# Designing an antibody Fv against a UPF0223 family protein

The target is a UPF0223 family protein from Lapidilactobacillus.

Target sequence: MEHNYSYPLDPDWSTAEILLVMHLYNLVEVAYEHQVNVAEFRNVWHEYTYFYPAKMDQRRLDHEFNAVSGYSIYRVQQAVQKAAPNQKTITMK

Starting Fv, numbered sequentially along each chain: VH: EVQLVESGGGLVQPGGSLRLSCAASGFTALYYAFHWVRQAPGKGLEWVAYINTDNGGTSYADSVKGRFTISADTSKNTAYLQMNSLRAEDTAVYYCARSFLSKRLGYDLDYWGQGTLVTVSS VL: DIQMTQSPSSLSASVGDRVTITCRASQSISNYLAWYQQKPGKAPKLLIYSASTLYSGVPSRFSGSRSGTDFTLTISSLQPEDFATYYCQQSKSLPLTFGQGTKVEIK

Structure prediction before any mutation:
């Protein structure tokens, strides 16, 4: 699938922070467009919330990404949280 | 899952050399700095060395400068500690640890390996 | 170099006790302070980072606080699995430095 939008990125982030957030965005896209690996998403989510722990910051980023992509980081996370123990992938509708 | 596995420890005579390895899995080394932290038997924690995998920058504790060299091979997800001119006081368990390359966080060591024992003795 | 002075060096406590460990930095480190737990024969584990932020998976009975250059780790109700050695670490600048450790033992 082709993406005709720019990822919302903060110029105050380090290269590693930018790459991690871009990885999160890509997994959210994969969840909506294909199938996302649950374990991979959980790992990236753990790292994302480690450097970005404030819920207000996470909500703002979710809103900004939704505005450009139409996808929700939060909804993918909720689907991953609800995944059965043996469920390896998630697809959003 | 995140794993850091050290290897290369053992018994060595004073003045000898060892090379420790820290094999990383479950994460991308490009996002992390690697550290070596040691603990002498019955003692506390002492930071030893750091490498920034993004820019290759390194830093060392004064106690090891000129004798130890940290390096990384990001294609192998592995960090190394070359230890030369070893002394009895270098005897310790050597831990590999990571810190996220961040402008927001400090050098928090969020994951540690299980350690490898280095014994420097005649 | 930033020195970290940790106290006490050891303490004895019973299950259910409130435990407080303190750490003082020799200069300002803002909130760049981490707390680790280490059990015998094991690597340290991160408990608290940024002085007061609980690491994922760490029980809520652990908390951290800061007043200037003084930092406190509190265990609100000590559990059997909490008997361990605790270290503070300034995470602001290299070289990284640790407190001397506090061994928490069964009374």
């Amino acid at each position: 699938m082709e993406h005709n939008y720019s990822y919302p990125l903060d110029p105050d982030w380090s290269t590693a922070e930018i790459l991690l957030v871009m990885h999160l965005y890509n997994l959210v896209e994969v969840a909506y467009e294909h199938q996302v690996n649950v374990a991979e998403f959980r790992n990236v989510w753990h790292e994302y919330t480690y450097f970005y722990p404030a819920k207000m910051d996470q909500r703002r980023l979710d809103h900004e990404f939704n505005a450009v992509s139409g996808y929700s980081i939060y909804r993918v996370q909720q689907a991953v949280q609800k995944a059965a123990p043996n469920q390896k992938t998630i697809t959003m509708k | 899952e995140v794993q850091l596995v050290e290897s290369g420890g053992g018994l060595v005579q004073p003045g000898g050399s060892l090379r420790l390895s820290c094999a990383a899995s479950g994460f991308t080394a490009l996002y992390y700095a690697f550290h070596w932290v040691r603990q002498a038997p019955g003692k506390g924690l002492e930071w030893v060395a750091y490498i920034n995998t993004d820019n290759g920058g390194t830093s060392y504790a004064d106690s090891v400068k000129g004798r130890f060299t940290i390096s990384a091979d990001t294609s192998k997800n592995t960090a190394y500690l070359q230890m030369n001119s070893l002394r009895a006081e270098d005897t310790a368990v050597y831990y590999c640890a990571r810190s996220f390359l961040s402008k927001r966080l400090g050098y928090d060591l969020d994951y540690w390996g299980q350690g490898t024992l280095v014994t420097v003795s005649s | 170099d930033i020195q970290m002075t940790q106290s006490p060096s050891s303490l004895s406590a019973s299950v259910g006790d409130r435990v407080t460990i303190t750490c003082r930095a020799s200069q300002s480190i803002s909130n760049y302070l981490a707390w680790y737990q280490q059990k015998p024969g094991k690597a340290p584990k991160l408990l608290i980072y940024s002085a007061s932020t609980l690491y994922s998976g760490v029980p809520s009975r652990f908390s951290g606080s800061r007043s200037g250059t003084d930092f406190t780790l509190t265990i609100s109700s000590l559990q059997p699995e909490d008997f361990a050695t605790y270290y503070c670490q300034q995470s602001k600048s290299l070289p990284l430095t640790f407190g001397q450790g506090t061994k928490v033992e069964i009374k």

All structures and binding effects here are computed, so however plausible, they remain unmeasured predictions.

## Design 1

Heavy-chain Y32I and L105E together are predicted to impair binding severely. In the starting design, Y32 in CDR-H1 hydrogen-bonds to target E47, and L105 in CDR-H3 rests against target Y50 and F51. Isoleucine cannot make that bond, and glutamate probably suits an aromatic patch poorly. The variant has no reliable pose, and the starting design remains the current lead.

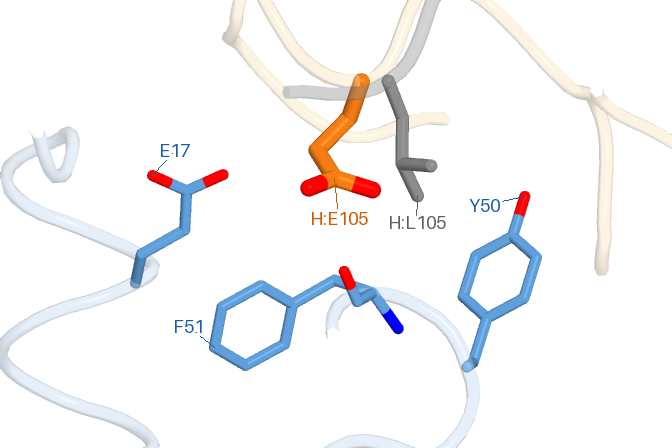
Heavy-chain L105E laid onto the earlier pose, with the old side chain gray, the new one orange and target E17, Y50 and F51 blue. Throughout, dashed lines are the polar contacts of just the one model drawn; the text follows the consensus of the predictions, so the two can differ.

## Design 2

With heavy-chain Y32F and L101P plus light-chain S56N, predicted binding is greatly reduced. The backbone of CDR-H3 L101 hydrogen-bonds to target S14, and proline, which restricts the backbone and lacks an amide hydrogen, could disrupt that. F32 lacks the hydroxyl for bonding to target E47, while S56 only grazes target H46. No dependable pose emerges to separate these effects.

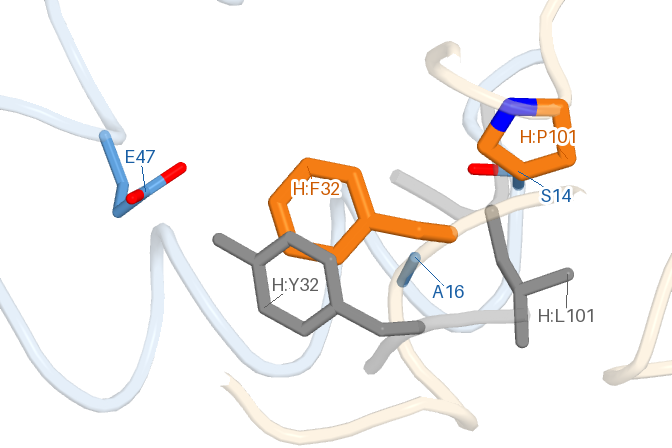
Heavy-chain L101P and Y32F with target S14, A16 and E47.

## Design 3

Heavy-chain D54Y with S102D is predicted to be very damaging. S102 in CDR-H3 hydrogen-bonds to target E17, so aspartate would set one negative charge beside another. D54 in CDR-H2 hardly reaches target T15. Repulsion is a plausible cause, although the complex cannot be modelled with confidence and the bulky tyrosine may contribute.

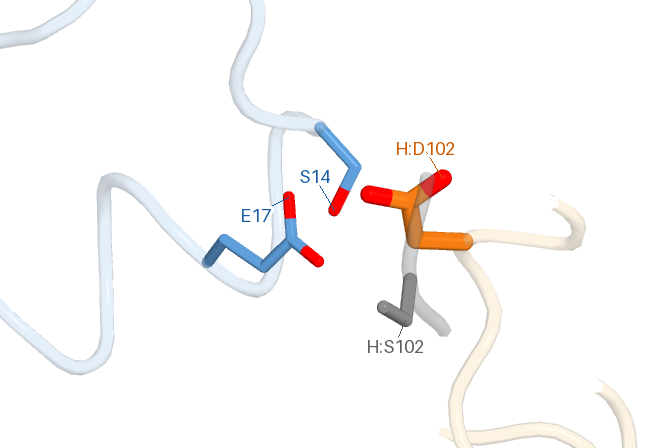
Heavy-chain S102D laid onto the earlier pose, near target S14 and E17.

## Design 4

Combining heavy-chain Y31W, F100H and D108Y is predicted to impair binding heavily. F100 in CDR-H3 lies against target A16, E17, L20 and F51, a mostly nonpolar surface that probably suits histidine less. Y31 in CDR-H1 contacts target L19 and L20 and hydrogen-bonds to the L19 backbone, while D108 bonds to target Y50. Larger rings might disturb either site, but the new pose is too uncertain to tell.

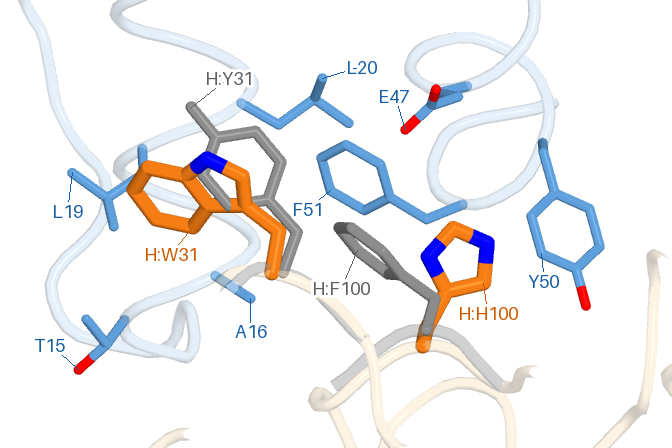
Heavy-chain F100H and Y31W laid onto the earlier pose, among target A16, L19, L20 and F51.

## Design 5

Predicted binding is sharply reduced by heavy-chain F27D with light-chain Y49R and S56D. Y49, a framework residue, lies against target Y50 and hydrogen-bonds to its backbone, a fit that flexible arginine may not reproduce. The other changes add acids at the fringe, where F27 brushes target E47 and S56 brushes target H46. No convincing pose is found.

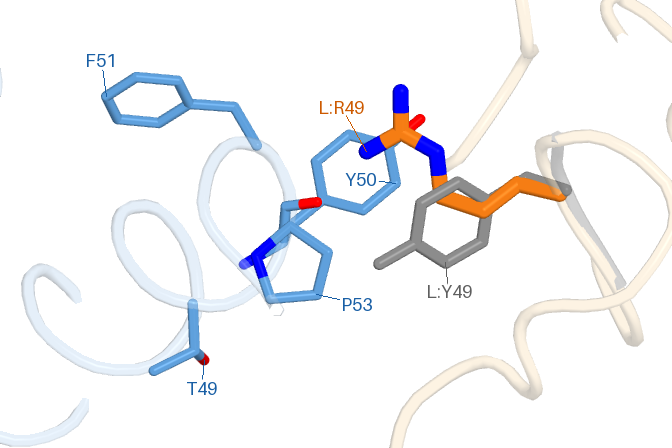
Light-chain Y49R laid onto the earlier pose, near target T49, Y50, F51 and P53.

## Design 6

Heavy-chain D110Q alone is predicted to be advantageous. This CDR-H3 position keeps its contact with target Y50 and gains a hydrogen bond to target E47. A neutral amide can donate to that glutamate, whereas aspartate would tend to repel it.

Heavy-chain Y111 now also bonds to target E47 and Y31 reaches target T15, although heavy-chain R104 loses its backbone bond to target E17. This design becomes the current lead.

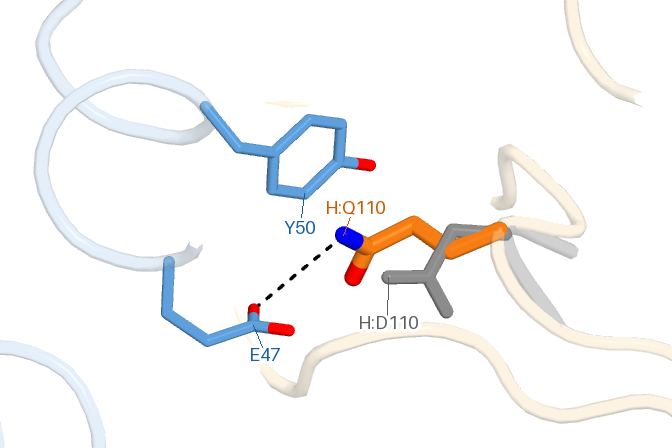
Heavy-chain D110Q with target E47 and Y50.

## Design 7

Heavy-chain K103G and R104Y with light-chain T53V are predicted to be highly damaging. In CDR-H3, K103 lies along target W13 and S14, while R104 contacts target F51 and Y52 and forms a salt bridge with target D57. Glycine removes the first side chain and tyrosine cannot supply the second's charge, which may explain the lack of a credible pose. T53 in CDR-L2 touches target P53, and valine's effect there is unresolved.

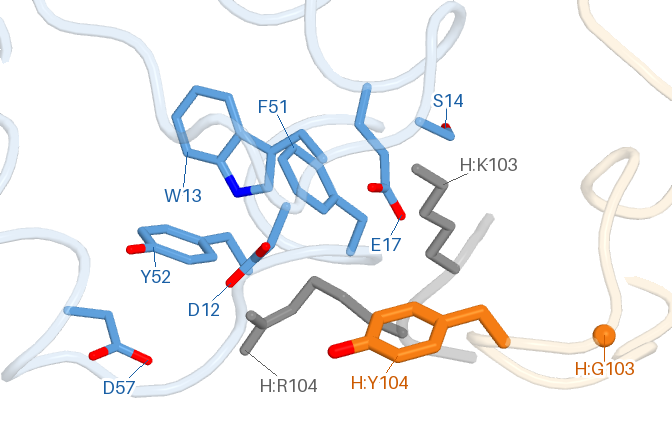
Heavy-chain R104Y and K103G laid onto the earlier pose, near target W13, S14, F51, Y52 and D57.

## Design 8

Pairing heavy-chain Q110F with light-chain T53V leaves predicted binding much reduced. Phenylalanine cannot make glutamine's hydrogen bond to target E47 and may be too bulky beside target Y50. Valine also removes a hydroxyl next to target P53. With no trustworthy pose, either change could be responsible.

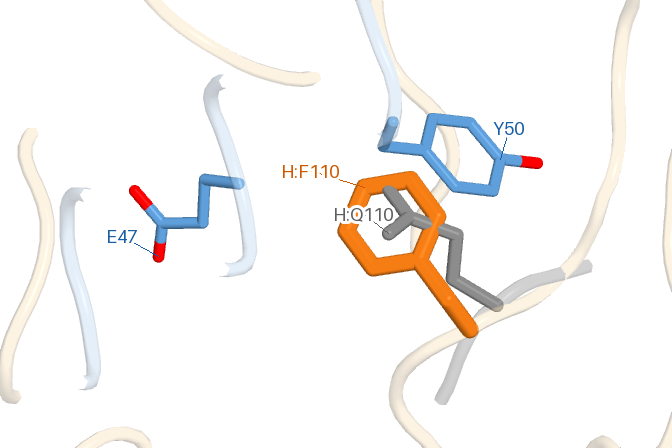
Heavy-chain Q110F with target E47 and Y50.

## Design 9

Heavy-chain F27I with D54E is predicted to improve binding. Neither old residue holds a steady target contact in the current lead, and I27 in CDR-H1 makes none either. E54 hydrogen-bonds to target T15, presumably helped by its extra length, and heavy-chain R104 regains its backbone bond to target E17. An indirect contribution from I27 cannot be excluded. Both changes enter the current lead.

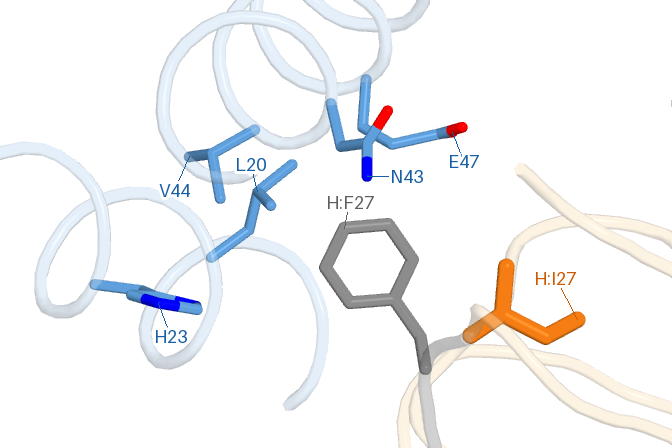
Heavy-chain F27I with target L20, H23, N43, V44 and E47.

## Design 10

Heavy-chain T28V and Q110N with light-chain N31D are predicted to be tolerated, leaving binding about unchanged. The shorter N110 still touches target Y50 but loses the bond to target E47, while the backbone of heavy-chain E1 gains one to target N43. The other changed positions make no lasting target contact before or after. The current lead stays as it is.

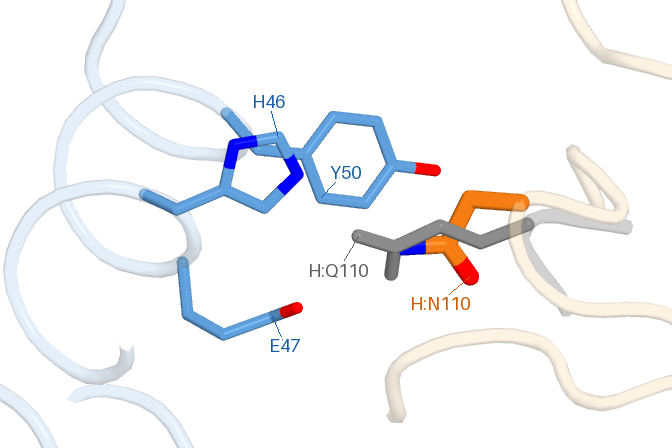
Heavy-chain Q110N with target H46, E47 and Y50.

## Design 11

Predicted binding is improved by heavy-chain T28V, Y32F and Q110N. V28 in CDR-H1 now nestles against target N43, V44 and E47, where threonine made no steady contact. F32, N110 and heavy-chain Y111 lack the earlier hydrogen bonds to target E47, which instead forms a salt bridge with heavy-chain R98. Heavy-chain F100 loses target L20, and R104 loses its backbone bond to target E17.

Design 10 shares T28V and Q110N without this gain, so removing the Y32 hydroxyl may let the region resettle. That comparison is imperfect, because design 10 also carries light-chain N31D. All three changes join the current lead.

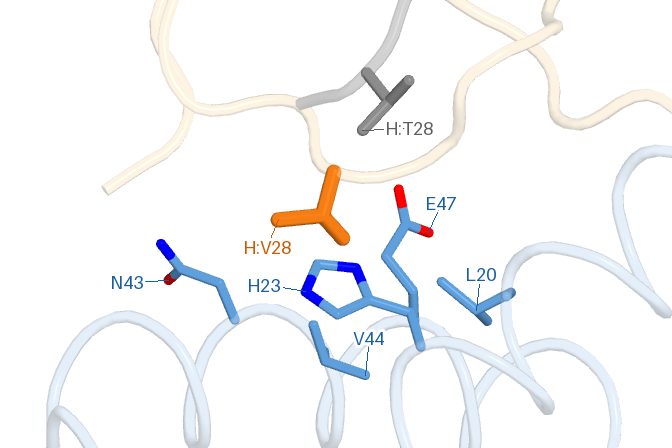
Heavy-chain T28V near target N43, V44 and E47, with the old binder laid onto the new pose.

## Design 12

Heavy-chain K103V with N110M is predicted to impair binding markedly. V103 loses lysine's contacts with target W13 and S14 and the backbone bond to target E17, perhaps because a short, branched residue fits this loop badly. M110 still touches target Y50.

Heavy-chain V28 also loses its contacts. New ones from heavy-chain I27, F32 and D108, to target V44, E47 and Y50 respectively, apparently do not compensate.

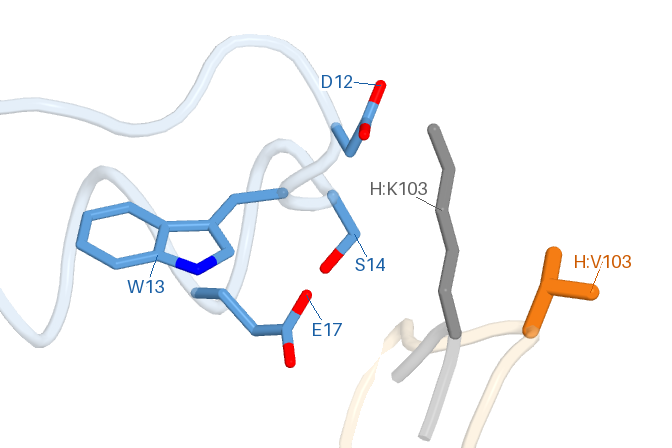
Heavy-chain K103V with target D12, W13, S14 and E17.

## Design 13

Heavy-chain E54D and L101Y with light-chain Y49P are predicted to be severely damaging. Proline removes the ring and hydroxyl that Y49 presents to target Y50, and could distort the framework. Tyrosine may crowd the loop where the L101 backbone binds target S14. E54 by now only skims target T15, making it a weaker suspect, but there is no reliable pose to check.

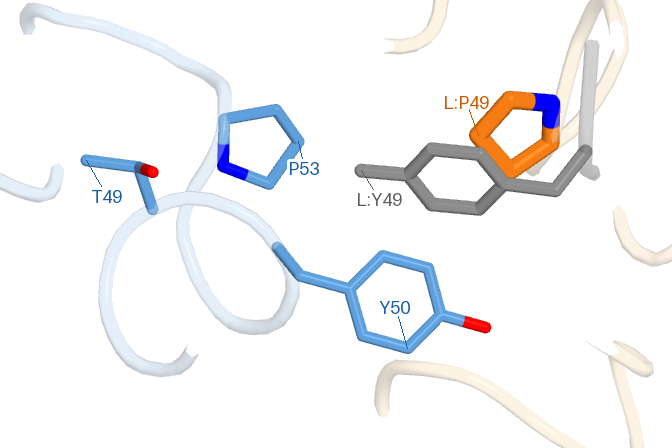
Light-chain Y49P with target T49, Y50 and P53.

## Design 14

With heavy-chain S102H and light-chain Y55M, predicted binding is substantially reduced. H102 keeps the hydrogen bond to target E17 and adds packing against target E17 and F51, but nearby heavy-chain R104 loses its salt bridge to target D57. In CDR-L2, M55 retains tyrosine's contact with target Y50 but not with H46.

Those losses may outweigh the new hydrogen bonds from heavy-chain E1, D108 and Y111 to target N43, Y50 and E47. Added contacts need not mean better predicted binding.

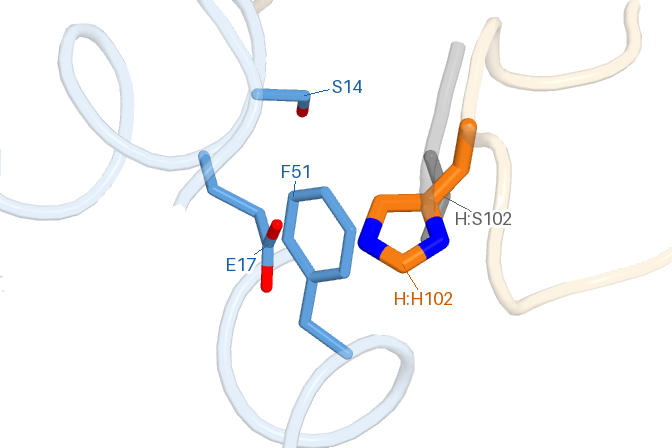
Heavy-chain S102H with target S14, E17 and F51.

## Design 15

On its own, heavy-chain D108M is predicted to impair binding drastically. D108 makes only glancing contact with target Y50 in the current lead, so direct contacts do not explain why the variant has no dependable pose. The aspartate may help hold CDR-H3 in shape.

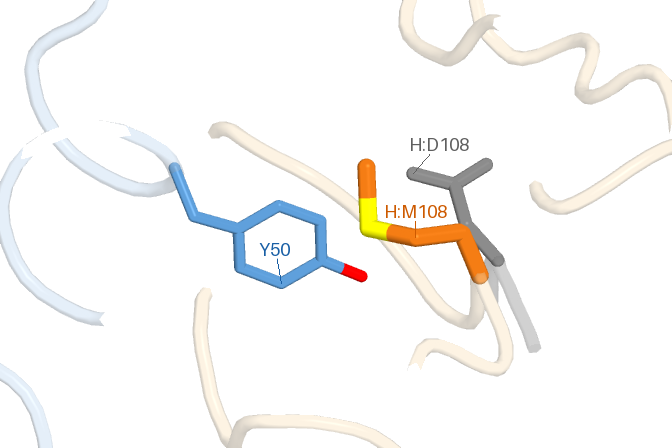
Heavy-chain D108M with target Y50.

## Design 16

Heavy-chain L101F with light-chain Y49W is predicted to be strongly damaging. Tryptophan stays aromatic, but is larger and lacks tyrosine's hydroxyl for bonding to the backbone of target Y50. Phenylalanine might crowd the loop that meets target S14. The pose is uncertain, and neither change is tested alone.

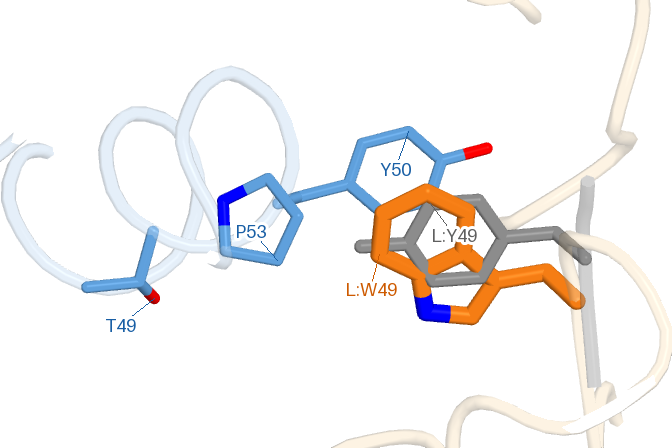
Light-chain Y49W with target T49, Y50 and P53.

## Design 17

Predicted binding is greatly reduced with heavy-chain S102Y and R104Y plus light-chain Y55I. A large ring replaces the small serine bonded to target E17, the charge pairing with target D57 is removed, and isoleucine replaces the ring against target H46 and Y50. Any of these could account for the absence of a convincing pose.

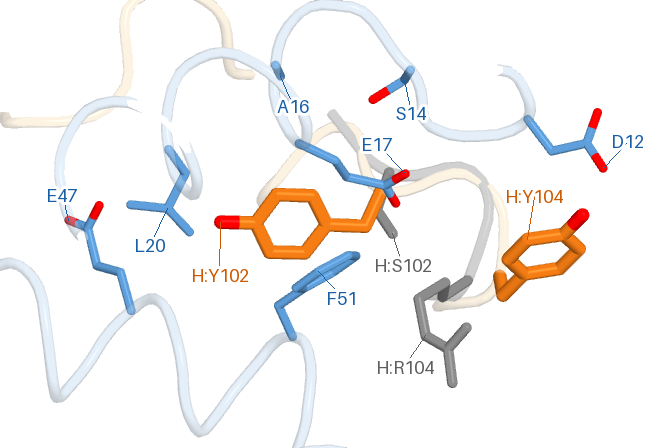
Heavy-chain R104Y and S102Y near target S14, A16, E17 and F51.

## What the predictions favor

Design 11 is the best overall, with a confidently modelled interface and predicted binding far better than at the start. It carries heavy-chain F27I, T28V, Y32F, D54E and D110N.

Final sequence: VH: EVQLVESGGGLVQPGGSLRLSCAASGIVALYFAFHWVRQAPGKGLEWVAYINTENGGTSYADSVKGRFTISADTSKNTAYLQMNSLRAEDTAVYYCARSFLSKRLGYDLNYWGQGTLVTVSS VL: DIQMTQSPSSLSASVGDRVTITCRASQSISNYLAWYQQKPGKAPKLLIYSASTLYSGVPSRFSGSRSGTDFTLTISSLQPEDFATYYCQQSKSLPLTFGQGTKVEIK

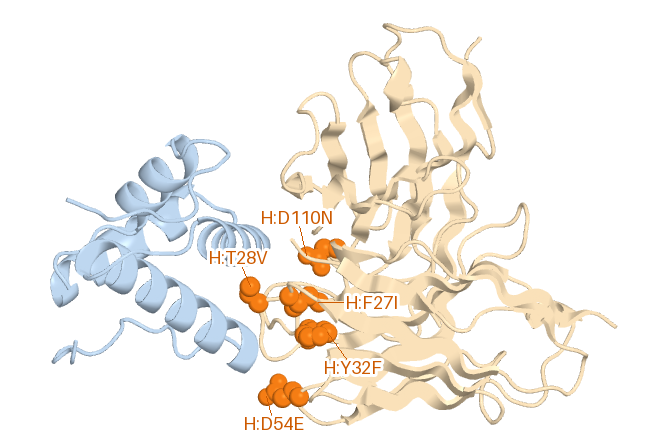
The final complex, with the target pale blue, the binder pale orange and side chains that differ from the start as orange spheres.

The predictions favor keeping the CDR-H3 core. Heavy-chain F100 and L105 supply nonpolar packing around target F51, and L101, S102 and K103 hold target W13, S14 and E17 through packing and hydrogen bonds. Position 104 appears to need a long, positive side chain for target D57. Light-chain tyrosines 49 and 55 both contact target Y50, and T53 meets target P53.

The predicted gains come around the edges. The helix bearing target E47 suits a small nonpolar valine at heavy-chain 28, alongside F32, the positive charge of R98 and a neutral amide at 110. Heavy-chain L30 and Y31 cover target L19.

The models suggest avoiding acids facing target E17 or E47, proline or bulky rings at heavy-chain 101 and 102, shortening K103, and replacing either light-chain tyrosine. Most of these warnings rest on combined changes. Only heavy-chain D108M is predicted to be damaging in isolation, so the aspartate is worth keeping despite its slight contact.